An arginine in a loop of the target, ribonuclease VapC from Pseudomonadota, marks this binding site, along with a neighbouring histidine and several nonpolar side chains. The binder is a helical minibinder of 74 residues.

Target sequence: MYLVDTNVISEMRKIRHRKADPNVTAWVNSVNPNLFYTSIVVMMELQRGVMGKHRTDPEQGKRLQQWFDISVKGIFDKRVLYINDHIADVCAGLHVPNPKPENDAWIAATAIAHGLTLVTRNVSDFDGIAVDIINPFTYQPSTS

Starting binder sequence: MIKEKLKDFDKKQVKKVIKALKEEFGEKKIDELLESGDPNDARVLAFHLMAVAQDLEDPEDIKFYKKIIKKVLQ

The predicted pose of the binder on its target:
Amino acid sequence: MYLVDTNVISEMRKIRHRKADPNVTAWVNSVNPNLFYTSIVVMMELQRGVMGKHRTDPEQGKRLQQWFDISVKGIFDKRVLYINDHIADVCAGLHVPNPKPENDAWIAATAIAHGLTLVTRNVSDFDGIAVDIINPFTYQPSTS
Amino acid sequence: MIKEKLKDFDKKQVKKVIKALKEEFGEKKIDELLESGDPNDARVLAFHLMAVAQDLEDPEDIKFYKKIIKKVLQ
């Protein structure tokens, strides 16, 4: 089962318009959609990005808000994982001895606590964290 | 089957929605999803509906797609 992060969900928006990375498209099509989860932190990052875009380009912001409200909330309905006491303990451990970027630490802690594979473009942001991780931007379909 | 979930909606509007899906994703693929009884295929069809709906401009079309998506996922 997969925890899909912000940059991958953003890329999934482009699939309908044939502008998505072909490796991401192939990966998304290869996975049972019941296996997709995300974090409440990822949902916040997506909404933050939409609100930021609305400030600078209201028409694109409106289109992105519609995408977020229909597709993101629809795809991840009942599949958004929230923070709890156990996840907080796991997250605290990721900052010791070396602090990590806060949102990345919460996302990784959520994946670890639920035993999920983290799906992200930015694998290096999670260096030194004991989490199963894949980059769908480098996915190559099996030849067999 | 999934197509039976759509029988109580306005037939002209359903036909327009199905035509849009077939044009975007392929007639054979959409027909197979509509004939399926698998809940996983219901989610796949709903994702295709969401992909079309996210770019719609007419509020009444958006509202109708949302109703169909909700019904397909029941």

That arginine is target R16, and binder E24, A51 and D55 all meet it at the start. The binder's fourth helix supplies most of the interface, including F47 against target P33 and I75. All structures and binding effects here are computed, not measured.

## M50A/L73N

Is the M50A/L73N variant predicted to be a stronger binder than the starting design? Yes, stronger, and it becomes the current lead.

In the binder's fourth helix, M50 lies against target I70, S71 and G74. The smaller alanine touches S71 and I75 and keeps the backbone hydrogen bond to S71. In the fifth helix, L73 has no lasting partner, whereas asparagine hydrogen-bonds to the backbone of target G74 and touches D77. Either mutation could account for the gain.

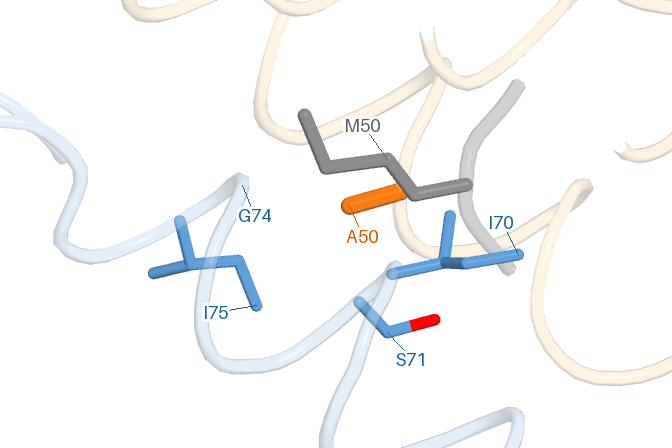
Binder M50A, with the old side chain in gray and the new in orange, beside target I70, S71, G74 and I75 in blue. Dashes in these pictures mark polar contacts in a single prediction; the text goes by what most predictions agree on, which may be fewer bonds.

## R43H/I62T

Is R43H/I62T expected to enhance affinity, reduce it or leave it unchanged? It is expected to reduce it.

Binder R43, in the fourth helix, hydrogen-bonds to the backbones of target I75 and D77. Histidine keeps the I75 bond and adds one to target R79 but loses D77, perhaps for lack of reach. Threonine at fifth-helix position 62 still touches target Q66 and I70, though it offers less nonpolar surface.

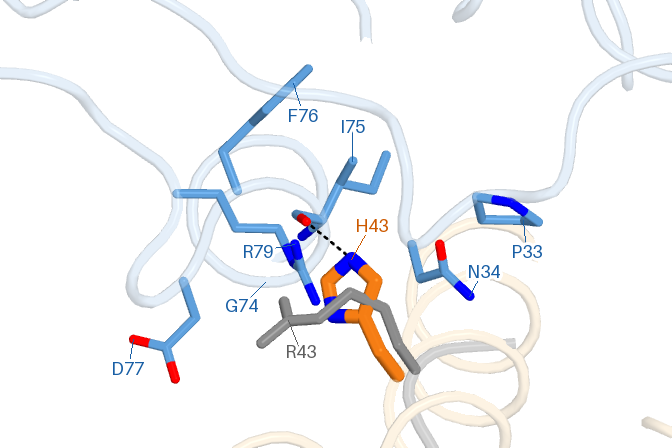
Binder R43H with target P33, N34, I75, D77 and R79.

## F47W/D55F

Does F47W/D55F make the binder bind better? No, predicted binding is far worse.

In the current lead, binder F47 nestles among target M12, V28, P33, F36 and I75. Further along the helix, D55 forms a salt bridge with target R16 and a hydrogen bond with H17. The variant cannot be placed reliably on the target. Tryptophan may overfill the nonpolar pocket, and phenylalanine cannot reproduce the aspartate's polar bonds.

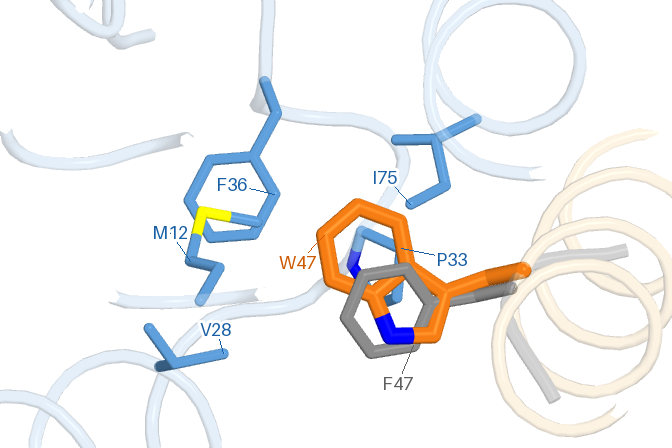
Binder F47W among target M12, V28, P33, F36 and I75.

## A46D/Q54M

Is the A46D/Q54M variant a stronger binder? No, it is modelled as much weaker.

Binder Q54 rests on target W67 and hydrogen-bonds to the backbone of R13, a bond methionine's side chain cannot replace. A46, also in the binder's fourth helix, has no regular target contact, but aspartate there might destabilise the helix. Both explanations are tentative, since the variant's modelled complex is uncertain.

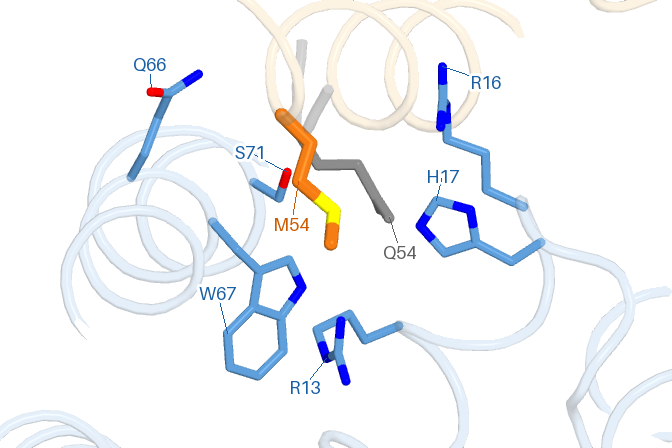
Binder Q54M with target R13, Q66, W67 and S71.

## N40D/V52A

Does N40D/V52A count as affinity-enhancing, affinity-reducing or neutral? It is predicted to be affinity-reducing.

Both fourth-helix positions behave much as before: binder D40 keeps the packing and backbone hydrogen bond with target N34, and A52 only grazes target R16, as valine does. A few packing contacts shift elsewhere, but none clearly explains the decline.

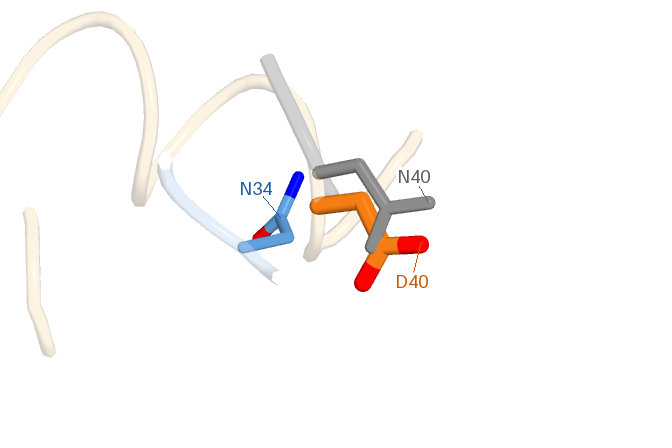
Binder N40D beside target N34.

## V44I

Does V44I improve binding? No, computed binding gets worse.

Either side chain at this fourth-helix position leans on target P33. With isoleucine, however, neighbouring binder R43 loses its contact with P33 and its hydrogen bond to the backbone of target I75. The extra carbon may nudge the arginine out of position.

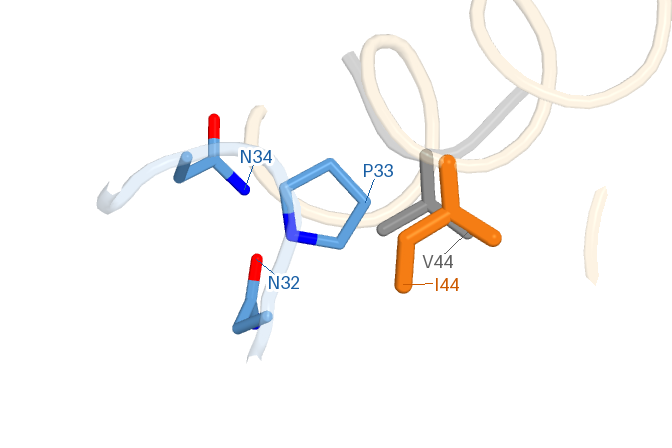
Binder V44I beside target N32, P33 and N34.

## V17I/E24D

Is the V17I/E24D variant stronger than the current lead? No, it is predicted to bind far more weakly.

Both mutations lie in the binder's second helix. E24 both packs against target R16 and forms a salt bridge with it, while the shorter aspartate keeps only the bridge. Binder position 17 makes no consistent target contact with either residue, so any effect there is probably internal. The visible change seems small for so large a drop.

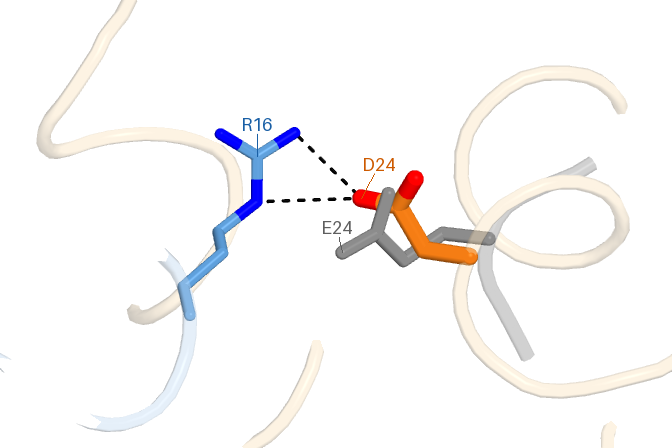
Binder E24D beside target R16.

## V52W/D55E

Is V52W/D55E enhancing, reducing or neutral for affinity? Strongly reducing, according to the prediction.

Binder W52 lies against target R16, which valine only brushes. E55 keeps the hydrogen bond to target H17 but loses the salt bridge to R16 and the packing against both. This suggests that side-chain length matters at 55 as well as charge, although the tryptophan may also interfere.

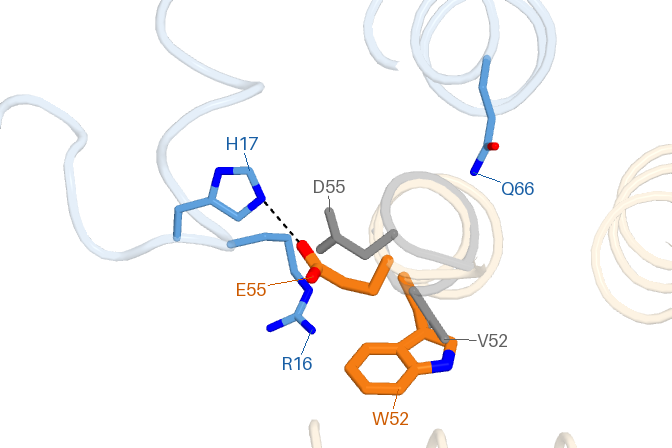
Binder V52W and D55E with target R16, H17 and Q66.

## A53R/I69M

Does A53R/I69M help the binder hold the target? No, modelled binding falls sharply.

In the current lead, fourth-helix A53 makes a backbone hydrogen bond to target Q66, and fifth-helix I69 touches target G74. No trustworthy complex emerges for the variant. Arginine may be too bulky where the backbone approaches so closely, but the methionine could share the blame.

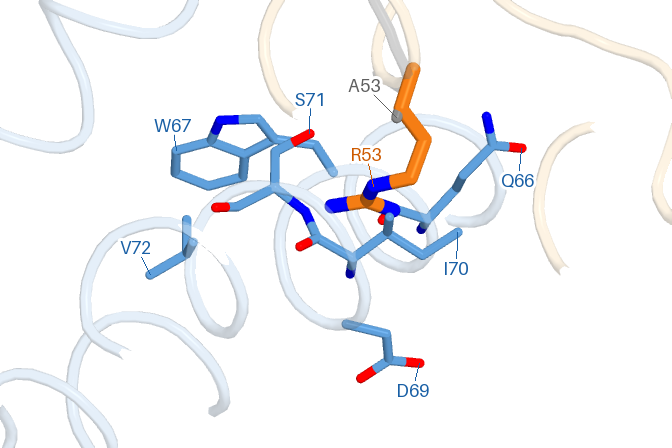
Binder A53R, laid onto the earlier design's pose, near target Q66, W67, D69, I70 and S71.

## D55W

Is the D55W variant a stronger binder? No, it is expected to be far weaker.

This mutation isolates binder position 55, and it is enough to leave the binding geometry unresolved. Losing the aspartate's bonds to target R16 and H17 is a likely cause, possibly compounded by bulk. That reading also fits the variants carrying phenylalanine or glutamate here.

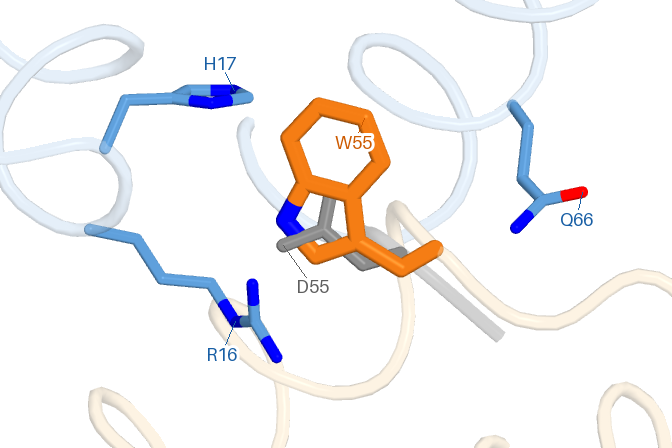
Binder D55W with target R16, H17 and Q66.

## L56R/I69M

Does L56R/I69M raise affinity, lower it or leave it alone? It greatly lowers predicted affinity.

Binder position 56, in the loop after the fourth helix, keeps its backbone hydrogen bond to target Q66, but arginine brings a positive charge close to target R16. Binder M69 touches target I70 instead of G74, and binder N73 loses contact with target D77. Charge repulsion is a plausible cause, as is the rearrangement along the fifth helix.

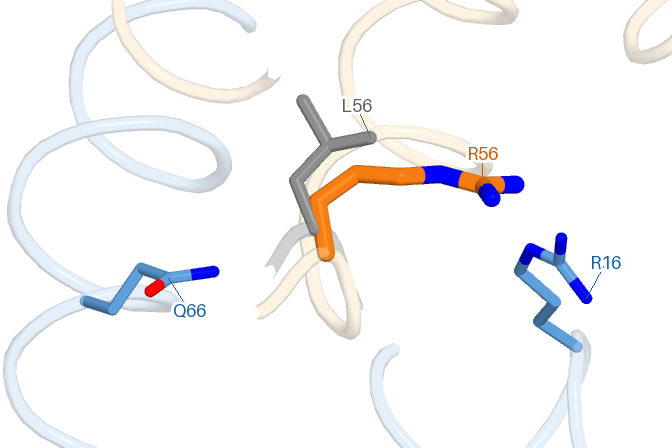
Binder L56R near target R16 and Q66.

## V52Y/L56S

Does V52Y/L56S make binding better? No, it is computed to be much worse.

Binder Y52 presses against target R16, while binder D55 stops packing against that arginine and Q54 loses its backbone bond to target S71. S56 preserves the binder loop's backbone bond to target Q66. The ring may crowd R16, or the loop may miss its leucine.

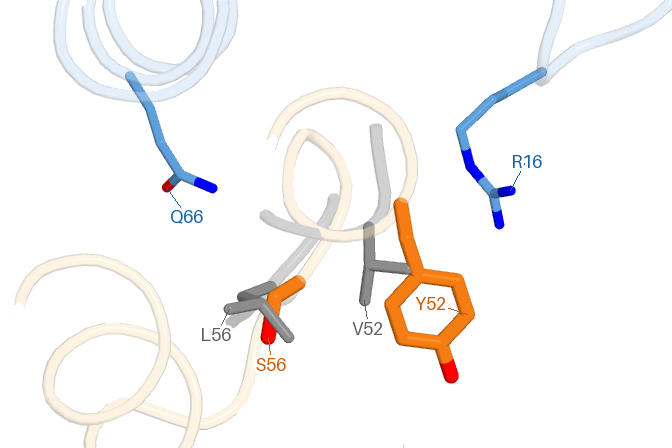
Binder V52Y and L56S with target R16 and Q66.

## V44Q/I62W

Is the V44Q/I62W variant a tighter binder? No, it is predicted to be much weaker.

In the current lead, V44 contacts target P33, and I62 contacts target Q66 and I70. The mutations put a polar group at the first site and a large ring at the second. Either might fit poorly, but the variant's placement is too uncertain to show new contacts.

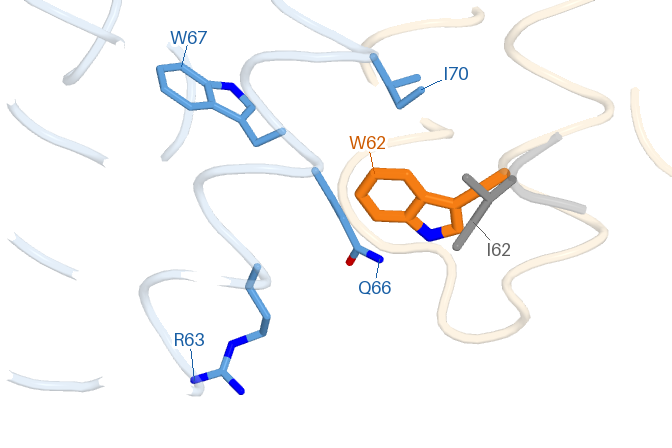
Binder I62W with target R63, Q66, W67 and I70.

## V52Y/N73R

Is V52Y/N73R affinity-enhancing, affinity-reducing or neutral? It is modelled as strongly affinity-reducing.

Binder R73 keeps the hydrogen bond to the backbone of target G74 and adds a salt bridge to D77, while Y52 again lies against target R16. Every variant with an aromatic residue at 52 fares badly, which casts suspicion on the tyrosine, though none tests it alone. An added salt bridge does not guarantee a better design.

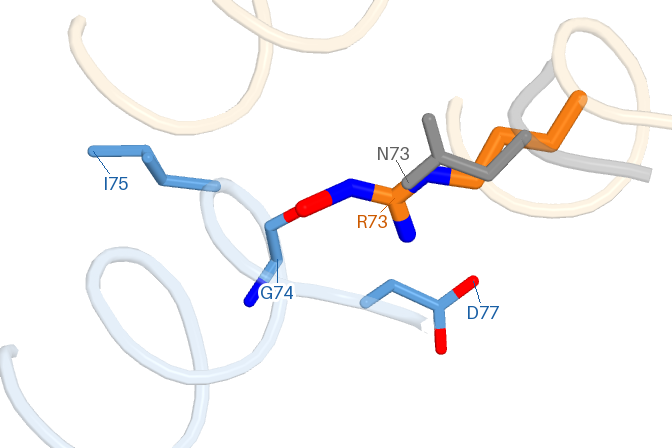
Binder N73R with target G74, I75 and D77.

## A53G/V72L

Does A53G/V72L make the binder bind better? Yes, predicted binding goes up, and both mutations join M50A/L73N in the current lead.

Binder G53 keeps the backbone hydrogen bond to target Q66, and fifth-helix position 72 has no persistent target contact before or after. Some packing is even lost elsewhere, including binder F47 against target V28, so the contacts do not explain the gain. Glycine might allow a closer approach, or leucine might steady the binder's fold.

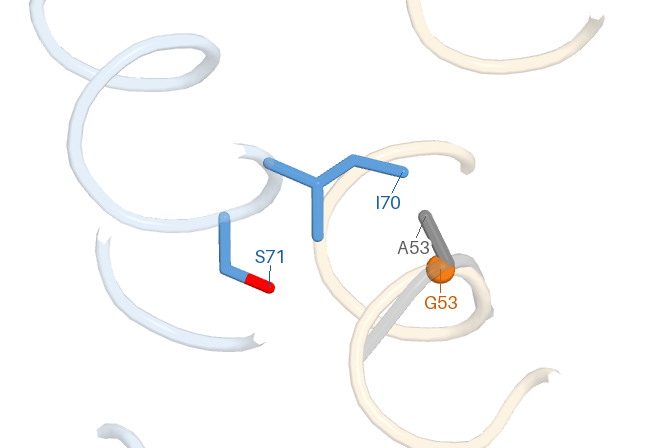
Binder A53G beside target I70 and S71.

## A51M

Is the A51M variant a stronger binder? Yes, it is predicted to be stronger, and the mutation is kept.

Alanine at this fourth-helix position only skims target R16 and S71. The longer, flexible methionine reaches target I15, and neighbouring binder A50 gains contact with target G74. As the sole mutation, A51M earns the credit, probably through added nonpolar packing.

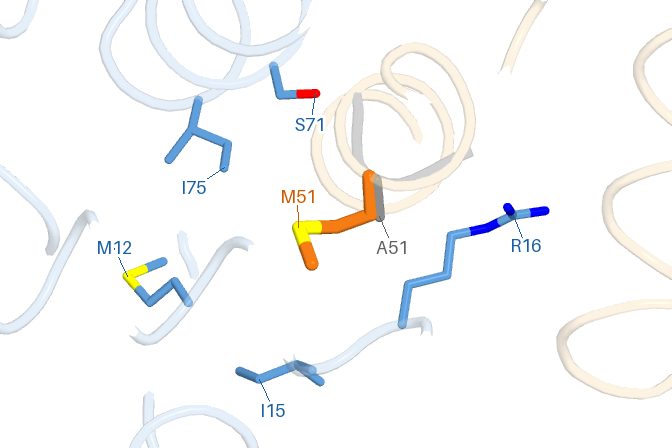
Binder A51M with target M12, I15, R16, S71 and I75.

## What does this target want from a binder?

The best design overall carries M50A/A51M/A53G/V72L/L73N. It is predicted to bind far better than the starting design, and its interface is modelled with confidence.

Final binder sequence: MIKEKLKDFDKKQVKKVIKALKEEFGEKKIDELLESGDPNDARVLAFHLAMVGQDLEDPEDIKFYKKIIKKLNQ

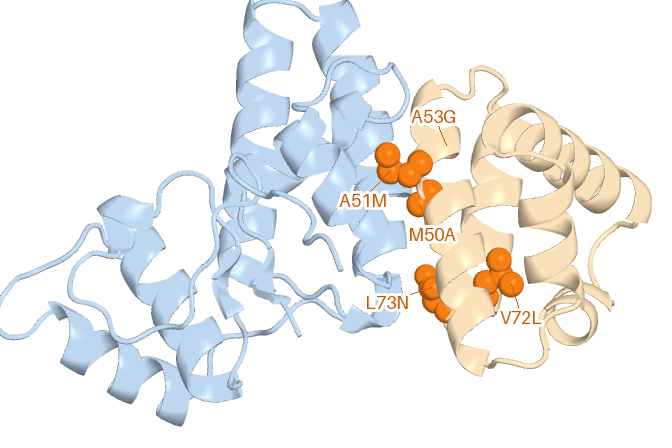
The final complex, with the target in pale blue, the binder in pale orange and the mutated side chains as orange spheres.

The predictions favour an interface carried by the binder's fourth helix. Its nonpolar centre uses F47 against target M12, P33, F36 and I75, methionine at 51 to reach target I15, and valine rather than isoleucine at 44. Small residues at binder positions 50 and 53 suit the best design, as do L72 and N73, although each arrives as part of a pair.

Around that centre, the predictions favour polar side chains of particular lengths. Binder D55 and E24 pair with target R16, and D55 also bonds to target H17. Binder Q54, R43 and N73 hydrogen-bond to the target's backbone.

The clearest thing to avoid is trading D55 for a bulky, uncharged residue. Less directly, the paired mutations argue against aromatic residues at binder position 52, positive charge at 56 beside target R16, and larger side chains at 47, 53 and 62.